Nanobody designs against a Bathyarchaeota DUF3194 protein

The target was a DUF3194 domain-containing protein from unclassified Candidatus Bathyarchaeota, possibly a single domain of it.

Target sequence: MGRPSVPVSSMTYEAIEELCERAEEAARRYILARVPRRSITDLTITVDAEETEDGDLNVNVDVEVKLSPTMRNFDVEGLVNEAVEASFKAVEDYLGKT

Starting nanobody, numbered sequentially along the chain: QVQLVESGGGLVQAGGSLRLSCAASRRTSSFRAMAWFRQAPGKEREFVAKIITSGGSTTYGDSVKGRFTISRDNAEYLVYLQMDSLKPEDTAVYYCAAGRYFTIGGGASGYDYWGQGTQVTVSS

This is the structural model for those sequences.
Amino acid sequence: MGRPSVPVSSMTYEAIEELCERAEEAARRYILARVPRRSITDLTITVDAEETEDGDLNVNVDVEVKLSPTMRNFDVEGLVNEAVEASFKAVEDYLGKT
Amino acid sequence: QVQLVESGGGLVQAGGSLRLSCAASRRTSSFRAMAWFRQAPGKEREFVAKIITSGGSTTYGDSVKGRFTISRDNAEYLVYLQMDSLKPEDTAVYYCAAGRYFTIGGGASGYDYWGQGTQVTVSS
């Protein structure tokens, strides 16, 4: 069993919160650009980020989209996957500028 | 209870190639990333490569960039590591790992599931 690593990254809670907001916004914008708002019966985007003992950053993005039955042929899984990728790109862009 | 199983390791001469595979014991879409790490005797575990399951973005450790390729097969829940231009320095136990996080960095603590490892030996 190894010892916990010290020190950990110096990212502030405010920076992590802003990163999460940007990731959520990117996923939301991606989805709203591709389906009409009135066709969305549920849209939940959850973003969490946490520094590890190694000084890395773990980001979790959950996207749940439900569409109107009239859109039953629409590829919701594909939409969700692409929205998640948009979130990760936003995270990378944020960290590259700071 | 998900288990990861590696295969494809073995003995190969320098300059040769191997393809490692990693299969999950049951289907799950909860993994955000899958990765390969390696550990040589007497050395710390080293990040090799990772792939993001949603869009397929890949990242490589500096020592393998340009020689190794990570890929996945969504239909089969398999991850591969194609290892080309192998060197004796690549000799190690190779571990497959998976986690629910998009991890920024090469550390191992973001991965929740680990395989038992497969030995790769590169002779000169």
């Amino acid at each position: 069993m190894g010892r916990p690593s010290v020190p950990v990254s110096s990212m502030t809670y405010e920076a992590i919160e802003e990163l999460c907001e940007r990731a959520e916004e990117a996923a939301r914008r991606y989805i709203l650009a591709r389906v009409p708002r009135r066709s969305i019966t549920d849209l939940t985007i959850t973003v969490d980020a946490e520094e590890t003992e190694d000084g890395d950053l773990n980001v979790n993005v959950d996207v749940e989209v439900k569409l109107s039955p009239t859109m039953r042929n629409f590829d919701v899984e594909g939409l969700v996957n692409e929205a998640v990728e948009a979130s990760f790109k936003a995270v990378e862009d944020y960290l590259g500028k700071t | 209870q998900v288990q990861l199983v590696e295969s494809g390791g073995g003995l190969v001469q320098a300059g040769g190639s191997l393809r490692l595979s990693c299969a999950a014991s049951r289907r799950t879409s909860s993994f955000r990333a899958m990765a390969w790490f390696r550990q040589a005797p007497g050395k710390e575990r080293e990040f090799v490569a990772k792939i993001i399951t949603s869009g397929g973005s890949t990242t490589y450790g500096d020592s393998v960039k340009g020689r190794f390729t990570i890929s996945r097969d969504n239909a089969e829940y398999l991850v591969y590591l194609q290892m080309d231009s192998l060197k004796p320095e690549d000799t190690a136990v190779y571990y497959c790992a998976a986690g629910r996080y998009f991890t920024i960095g090469g550390g191992a603590s973001g991965y929740d599931y680990w395989g038992q490892g497969t030995q790769v030996t590169v002779s000169s």

All structures and outcomes here were computed with a structure prediction model, and real binding may differ.

G107L, in CDR3 of the starting nanobody, was expected to give a weaker binder. Neither the glycine nor the leucine version had a reliable placement on the target, so contacts could not explain the drop. The starting sequence remained the baseline.

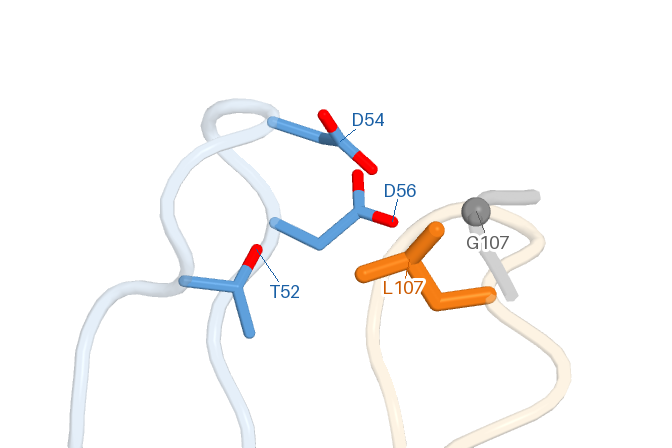
G107L near target T52, D54 and D56, with the old side chain in gray, the new one in orange and target residues in blue. Throughout, dashed lines are the polar contacts of just the one model drawn; the description keeps to bonds found in a majority of the models.

The CDR3 pair R100K/Y101R was also expected to bind more weakly. It traded an aromatic ring for extra positive charge, but the binding mode stayed uncertain and neither swap could be singled out.

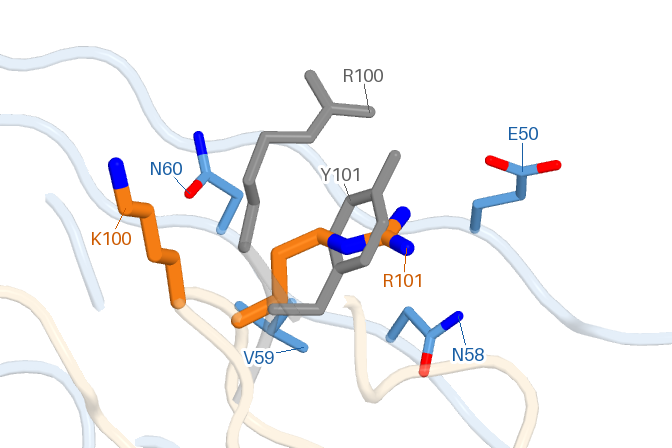
R100K/Y101R with target E50, N58, V59 and N60.

With G107S, predicted binding again fell below the baseline. A small polar side chain at this CDR3 position, like the greasy leucine, left the nanobody without a convincing pose.

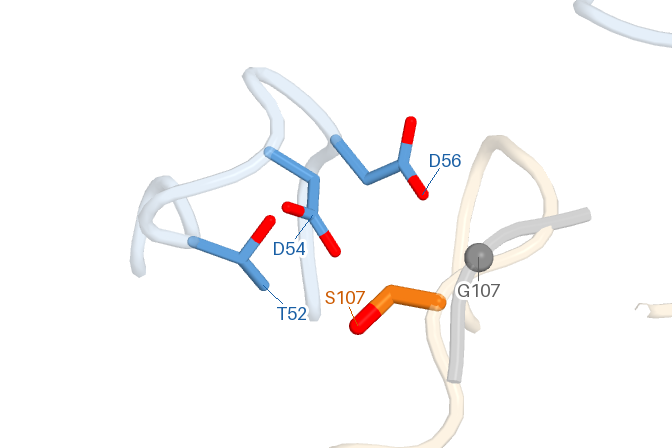
G107S beside target T52, D54 and D56.

R32D/G105L made for a weaker expected binder. It reversed a charge in CDR1 and added bulk to CDR3, with no dependable interface in which to judge either change.

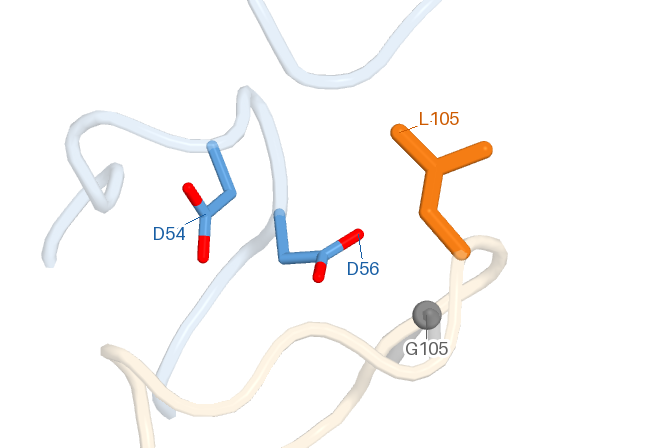
G105L, from R32D/G105L, near target D54 and D56.

In CDR2, G55T lowered expected binding too. Threonine allows the backbone less freedom than glycine, but the pose was still too uncertain to show whether that mattered.

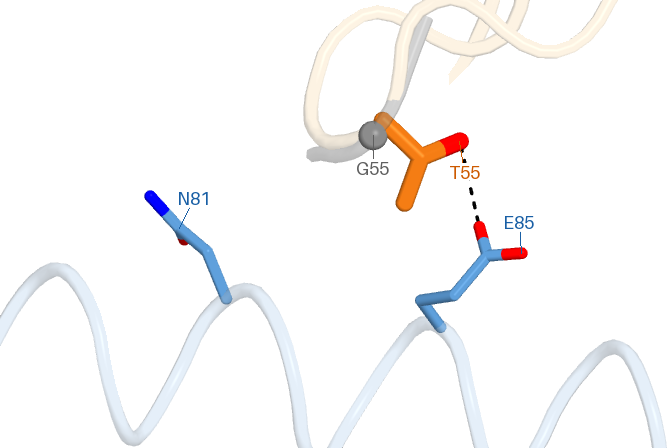
G55T next to target N81 and E85.

I104F/G107H, both in CDR3, was expected to be a stronger binder and became the baseline. A well-defined complex now appeared. The binder's F104 paired backbone to backbone with target L57, on a strand, and packed against V59 and the helix residues F88, V91, E92 and L95. The binder's H107 lay against target D54 and D56, hydrogen bonding to D56 through both backbone and side chain. An aromatic ring plausibly suited the largely hydrophobic patch, and histidine the acidic one, although this design could not divide the credit.

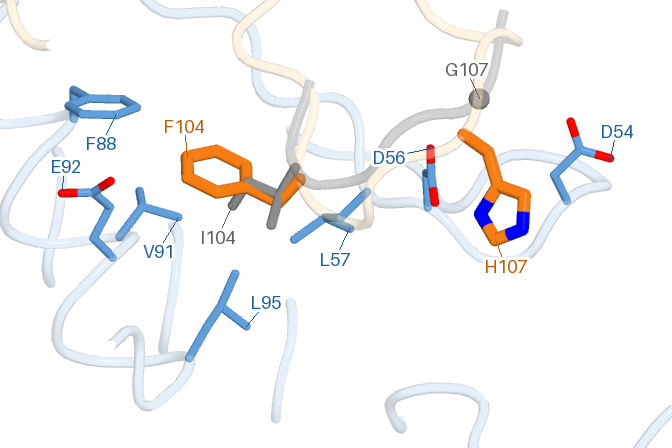
I104F/G107H among target D54, D56, L57, F88, V91, E92 and L95.

T103A/S109N was expected to be a much weaker binder. In the baseline's CDR3, T103 had rested on target D56 and hydrogen bonded to N58, while S109 had bonded to target T52 and D54. With both hydroxyls replaced, the pose became unreliable. Those polar contacts may have helped hold the loop, but either swap could have been responsible.

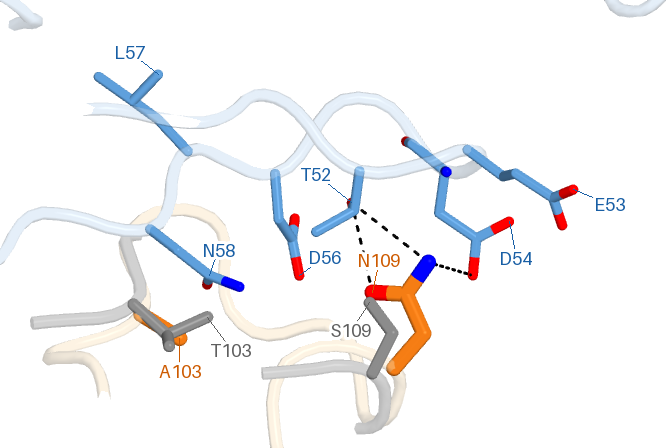
T103A/S109N with target T52, E53, D54, D56, L57 and N58.

Expected binding dropped sharply with G105R. This CDR3 glycine had only grazed target D56, and although arginine might have paired with that acid, the model no longer settled on a complex. The loop may have needed glycine's small size or flexibility directly after F104.

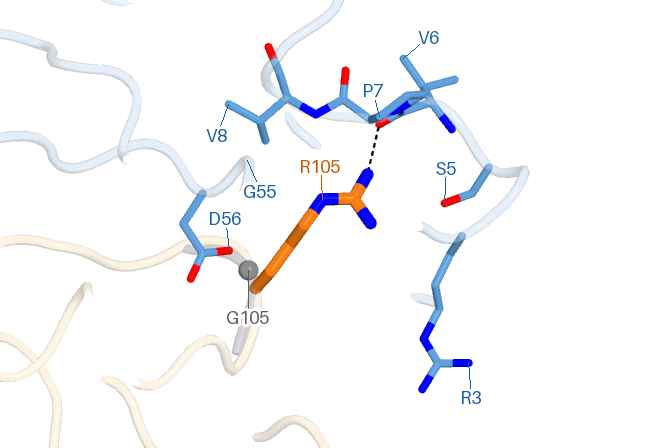
G105R with target R3, S5, V6, P7, V8, G55 and D56.

K50N/R100I likewise produced a far weaker predicted binder. The binder's K50, in CDR2, had made no lasting target contact, and R100 in CDR3 had only brushed target N60. Such sparse contacts did not explain why the pose was lost.

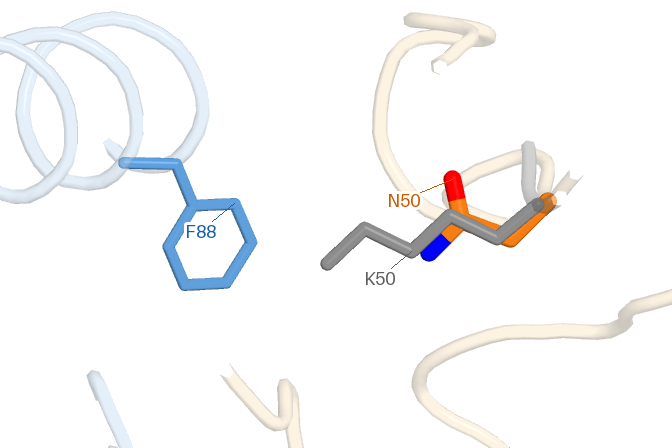
K50N, from K50N/R100I, near target F88.

F104Y/S109I was expected to bind much more weakly. The defined interface disappeared, including the binder's F104 packing between target strand and helix and its S109 bonds to target T52 and D54. Tyrosine may have brought a hydroxyl into hydrophobic surroundings, and isoleucine could not replace serine's side-chain bonding, but the effects were not separated.

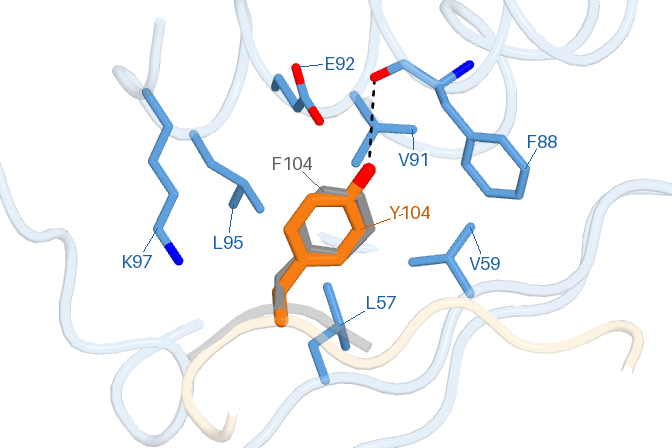
F104Y, from F104Y/S109I, among target L57, V59, F88, V91, E92, L95 and K97.

G106V gave a stronger expected binder and was carried forward. Valine at this CDR3 position only skimmed target D56, as glycine had. Elsewhere, the binder's S54 gained packing on target E85 and its S109 lost a hydrogen bond to target D54. With so little direct contact, the gain may have come from stiffening the loop.

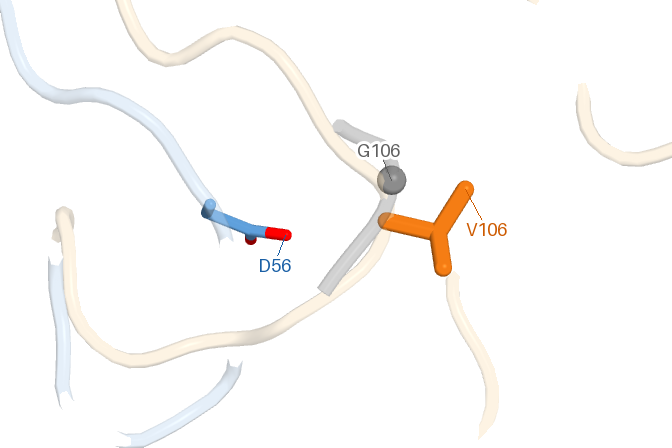
G106V beside target D56.

The CDR1 swap A33E raised expected binding further and joined the baseline. Neither alanine nor glutamate touched the target consistently, and the binder's S109 lost its packing on target T52. The contacts offered no explanation for the improvement.

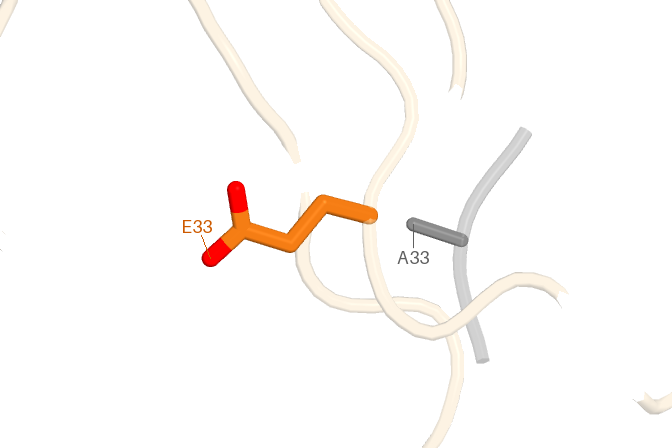
A33E, with no target residue close enough to be drawn.

R32K, next door in CDR1, was expected to be a weaker binder. Like arginine, lysine hydrogen bonded to the backbone of target V61 and packed on V84. Arginine's broad, flat guanidinium group may have fitted better, though the contacts themselves did not distinguish the two.

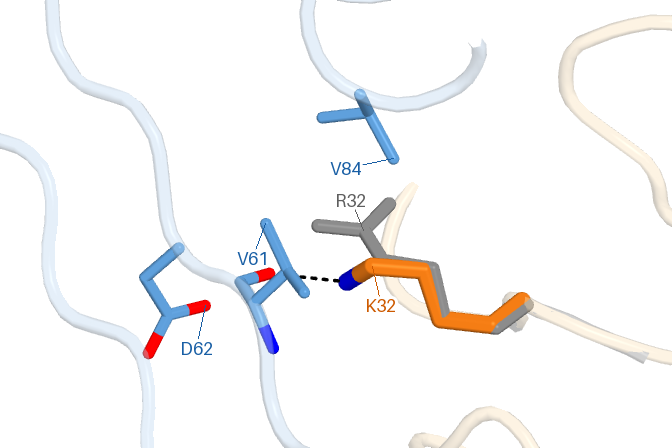
R32K with target V61, D62 and V84.

S54G/Y101W also weakened predicted binding. In CDR2, S54 had bonded through its backbone to target N81, and had both bonded to and packed on E85, whereas glycine kept only a faint touch on E85. In CDR3, tryptophan covered the same target residues as tyrosine, N58, V59 and N60. Losing the serine's hold on the helix was the likelier cause, but it was not tested alone.

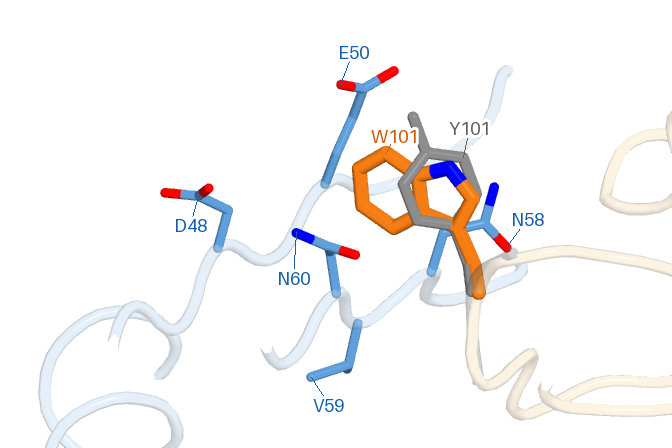
Y101W, from S54G/Y101W, with target D48, E50, N58, V59 and N60.

For F102R/H107S, both in CDR3, the expectation was a weaker binder. R102 kept the backbone pairing with target V59 and the contact with F88, and formed a salt bridge with E92, but gave up phenylalanine's packing on V61 and V84. S107 retained only the backbone bond to target D56. Around them, the binder's R32 gained packing on target F88 and its V106 a backbone bond to D56, while its I52 left F88 and its S57 lost a bond to K89. The new polar contacts apparently did not repay the loss of the two rings.

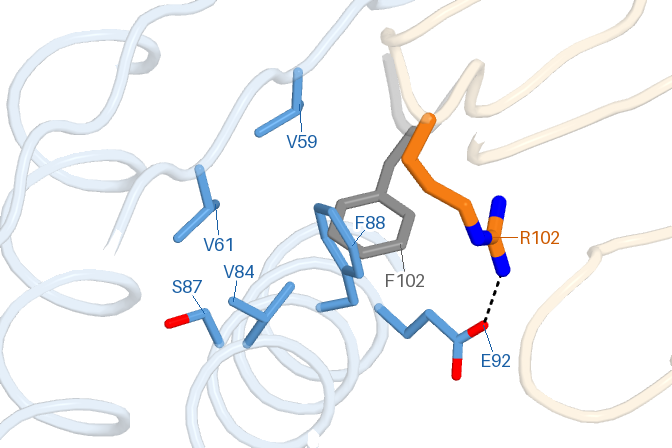
F102R, from F102R/H107S, among target V59, V61, V84, S87, F88 and E92.

I52L left expected binding essentially unchanged and was not kept. Leucine at this CDR2 position packed on target F88 as isoleucine had, suggesting that the exact branching mattered little. The binder's S57 lost its bond to target K89 at no evident cost.

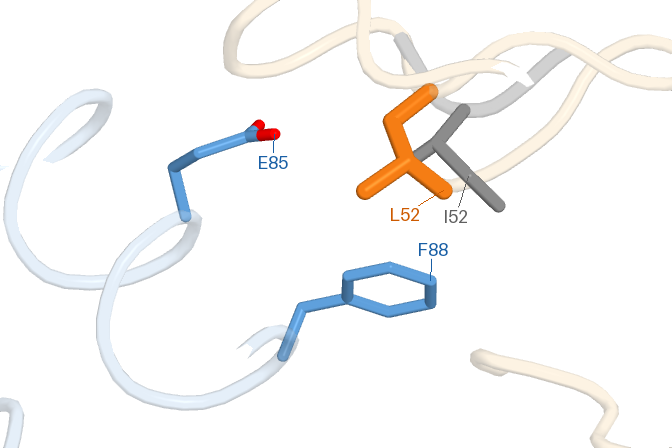
I52L near target E85 and F88.

F104M was expected to be a far weaker binder. Phenylalanine had paired with the backbone of target L57 and packed on V59, F88, V91, E92 and L95, but methionine yielded no trustworthy pose. Since this was a lone swap, it suggested that hydrophobicity was not enough and that the site needed the ring's rigid shape, consistent with the uncertain pose of the original isoleucine.

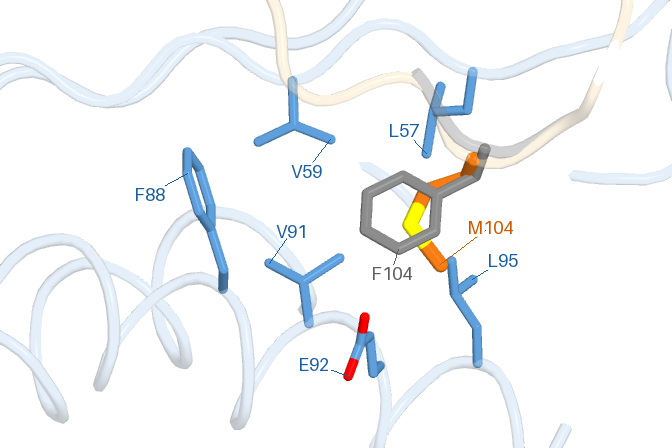
F104M among target L57, V59, F88, V91, E92 and L95.

I52T/R100I was expected to be a much stronger binder and became the new baseline. In CDR2, the binder's T52 still packed on target F88 and added a hydrogen bond to E85, which neither isoleucine nor leucine could offer. I100 in CDR3 made only the same glancing contact with target N60, and the binder's S57 lost its bond to K89. Threonine was the more visible explanation, though R100I may have contributed. Its presence here also hinted that K50N had been the trouble in the earlier pairing, albeit on a different baseline.

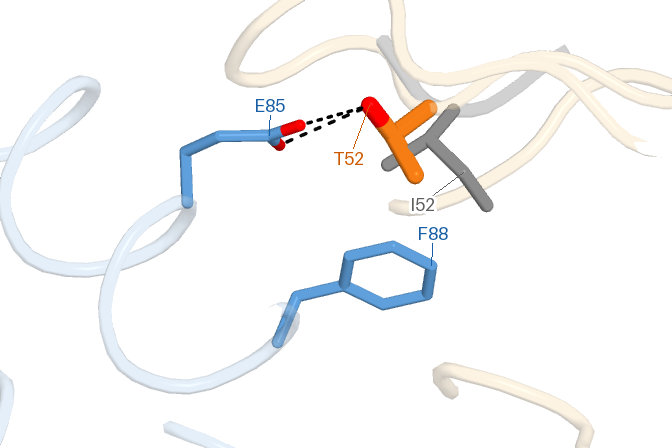
I52T, from I52T/R100I, near target E85 and F88.

G55H/T103N came out as a weaker expected binder and was dropped. In CDR2, G55 had bonded to target E85 through its backbone, while histidine bonded to and packed on both E82 and E85. In CDR3, N103 kept threonine's contacts and added a bond to target D56, and the binder's S109 and G110 gained bonds to target T52 and N58, respectively. However, the binder's T52 lost its bond to E85, and its S54 lost packing on target N81 and V84. The added contacts may have come at the price of unseating CDR2.

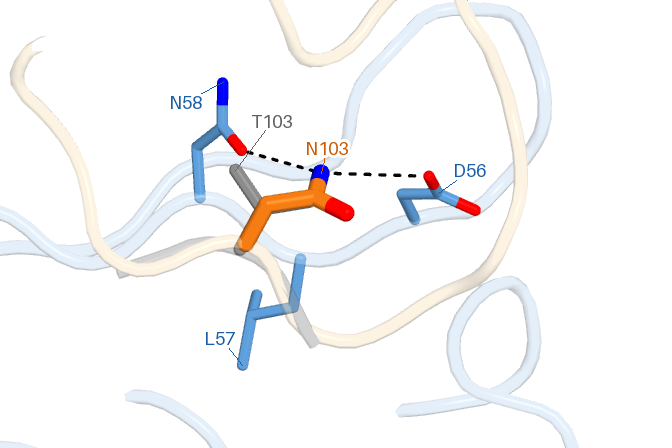
T103N, from G55H/T103N, with target D56, L57 and N58.

The best design carried A33E/I52T/R100I/I104F/G106V/G107H. It had a confidently modelled interface and was expected to be a far stronger binder than the start.

Final nanobody: QVQLVESGGGLVQAGGSLRLSCAASRRTSSFREMAWFRQAPGKEREFVAKITTSGGSTTYGDSVKGRFTISRDNAEYLVYLQMDSLKPEDTAVYYCAAGIYFTFGVHASGYDYWGQGTQVTVSS

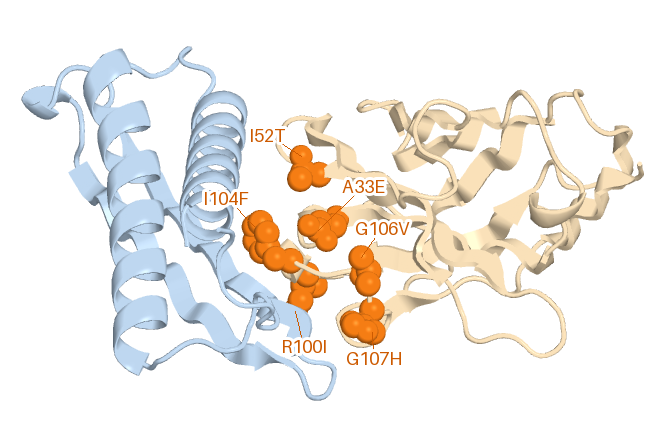
The final complex, with the target in pale blue, the binder in pale orange and side chains that differ from the start as orange spheres.

On this target, the predictions favored a CDR3 that paired with the strand at target L57 and V59 and laid phenylalanines at binder positions 102 and 104 against the hydrophobic surface around target F88. Position 104 had the clearest requirement. The binder's Y101 covered target N58 to N60, its polar T103, H107 and S109 met target D54, D56 and N58, and its R32 was preferred over lysine for reaching the backbone of V61. In CDR2, the predictions favored small residues, with T52, S54, G55 and S57 all hydrogen bonding to target E85, and T52 and S57 also packing on F88. The binder's E33 and V106 improved predicted binding with little or no direct contact.

The predictions argued against methionine at binder position 104 and arginine at 105. Less certainly, because those swaps came in pairs, they argued against replacing the binder's K50, stripping its interface hydroxyls, trading its F102 for a charge or enlarging its G55 in the docked loop. Extra hydrogen bonds or a salt bridge did not raise expected binding in designs that also gave up existing packing.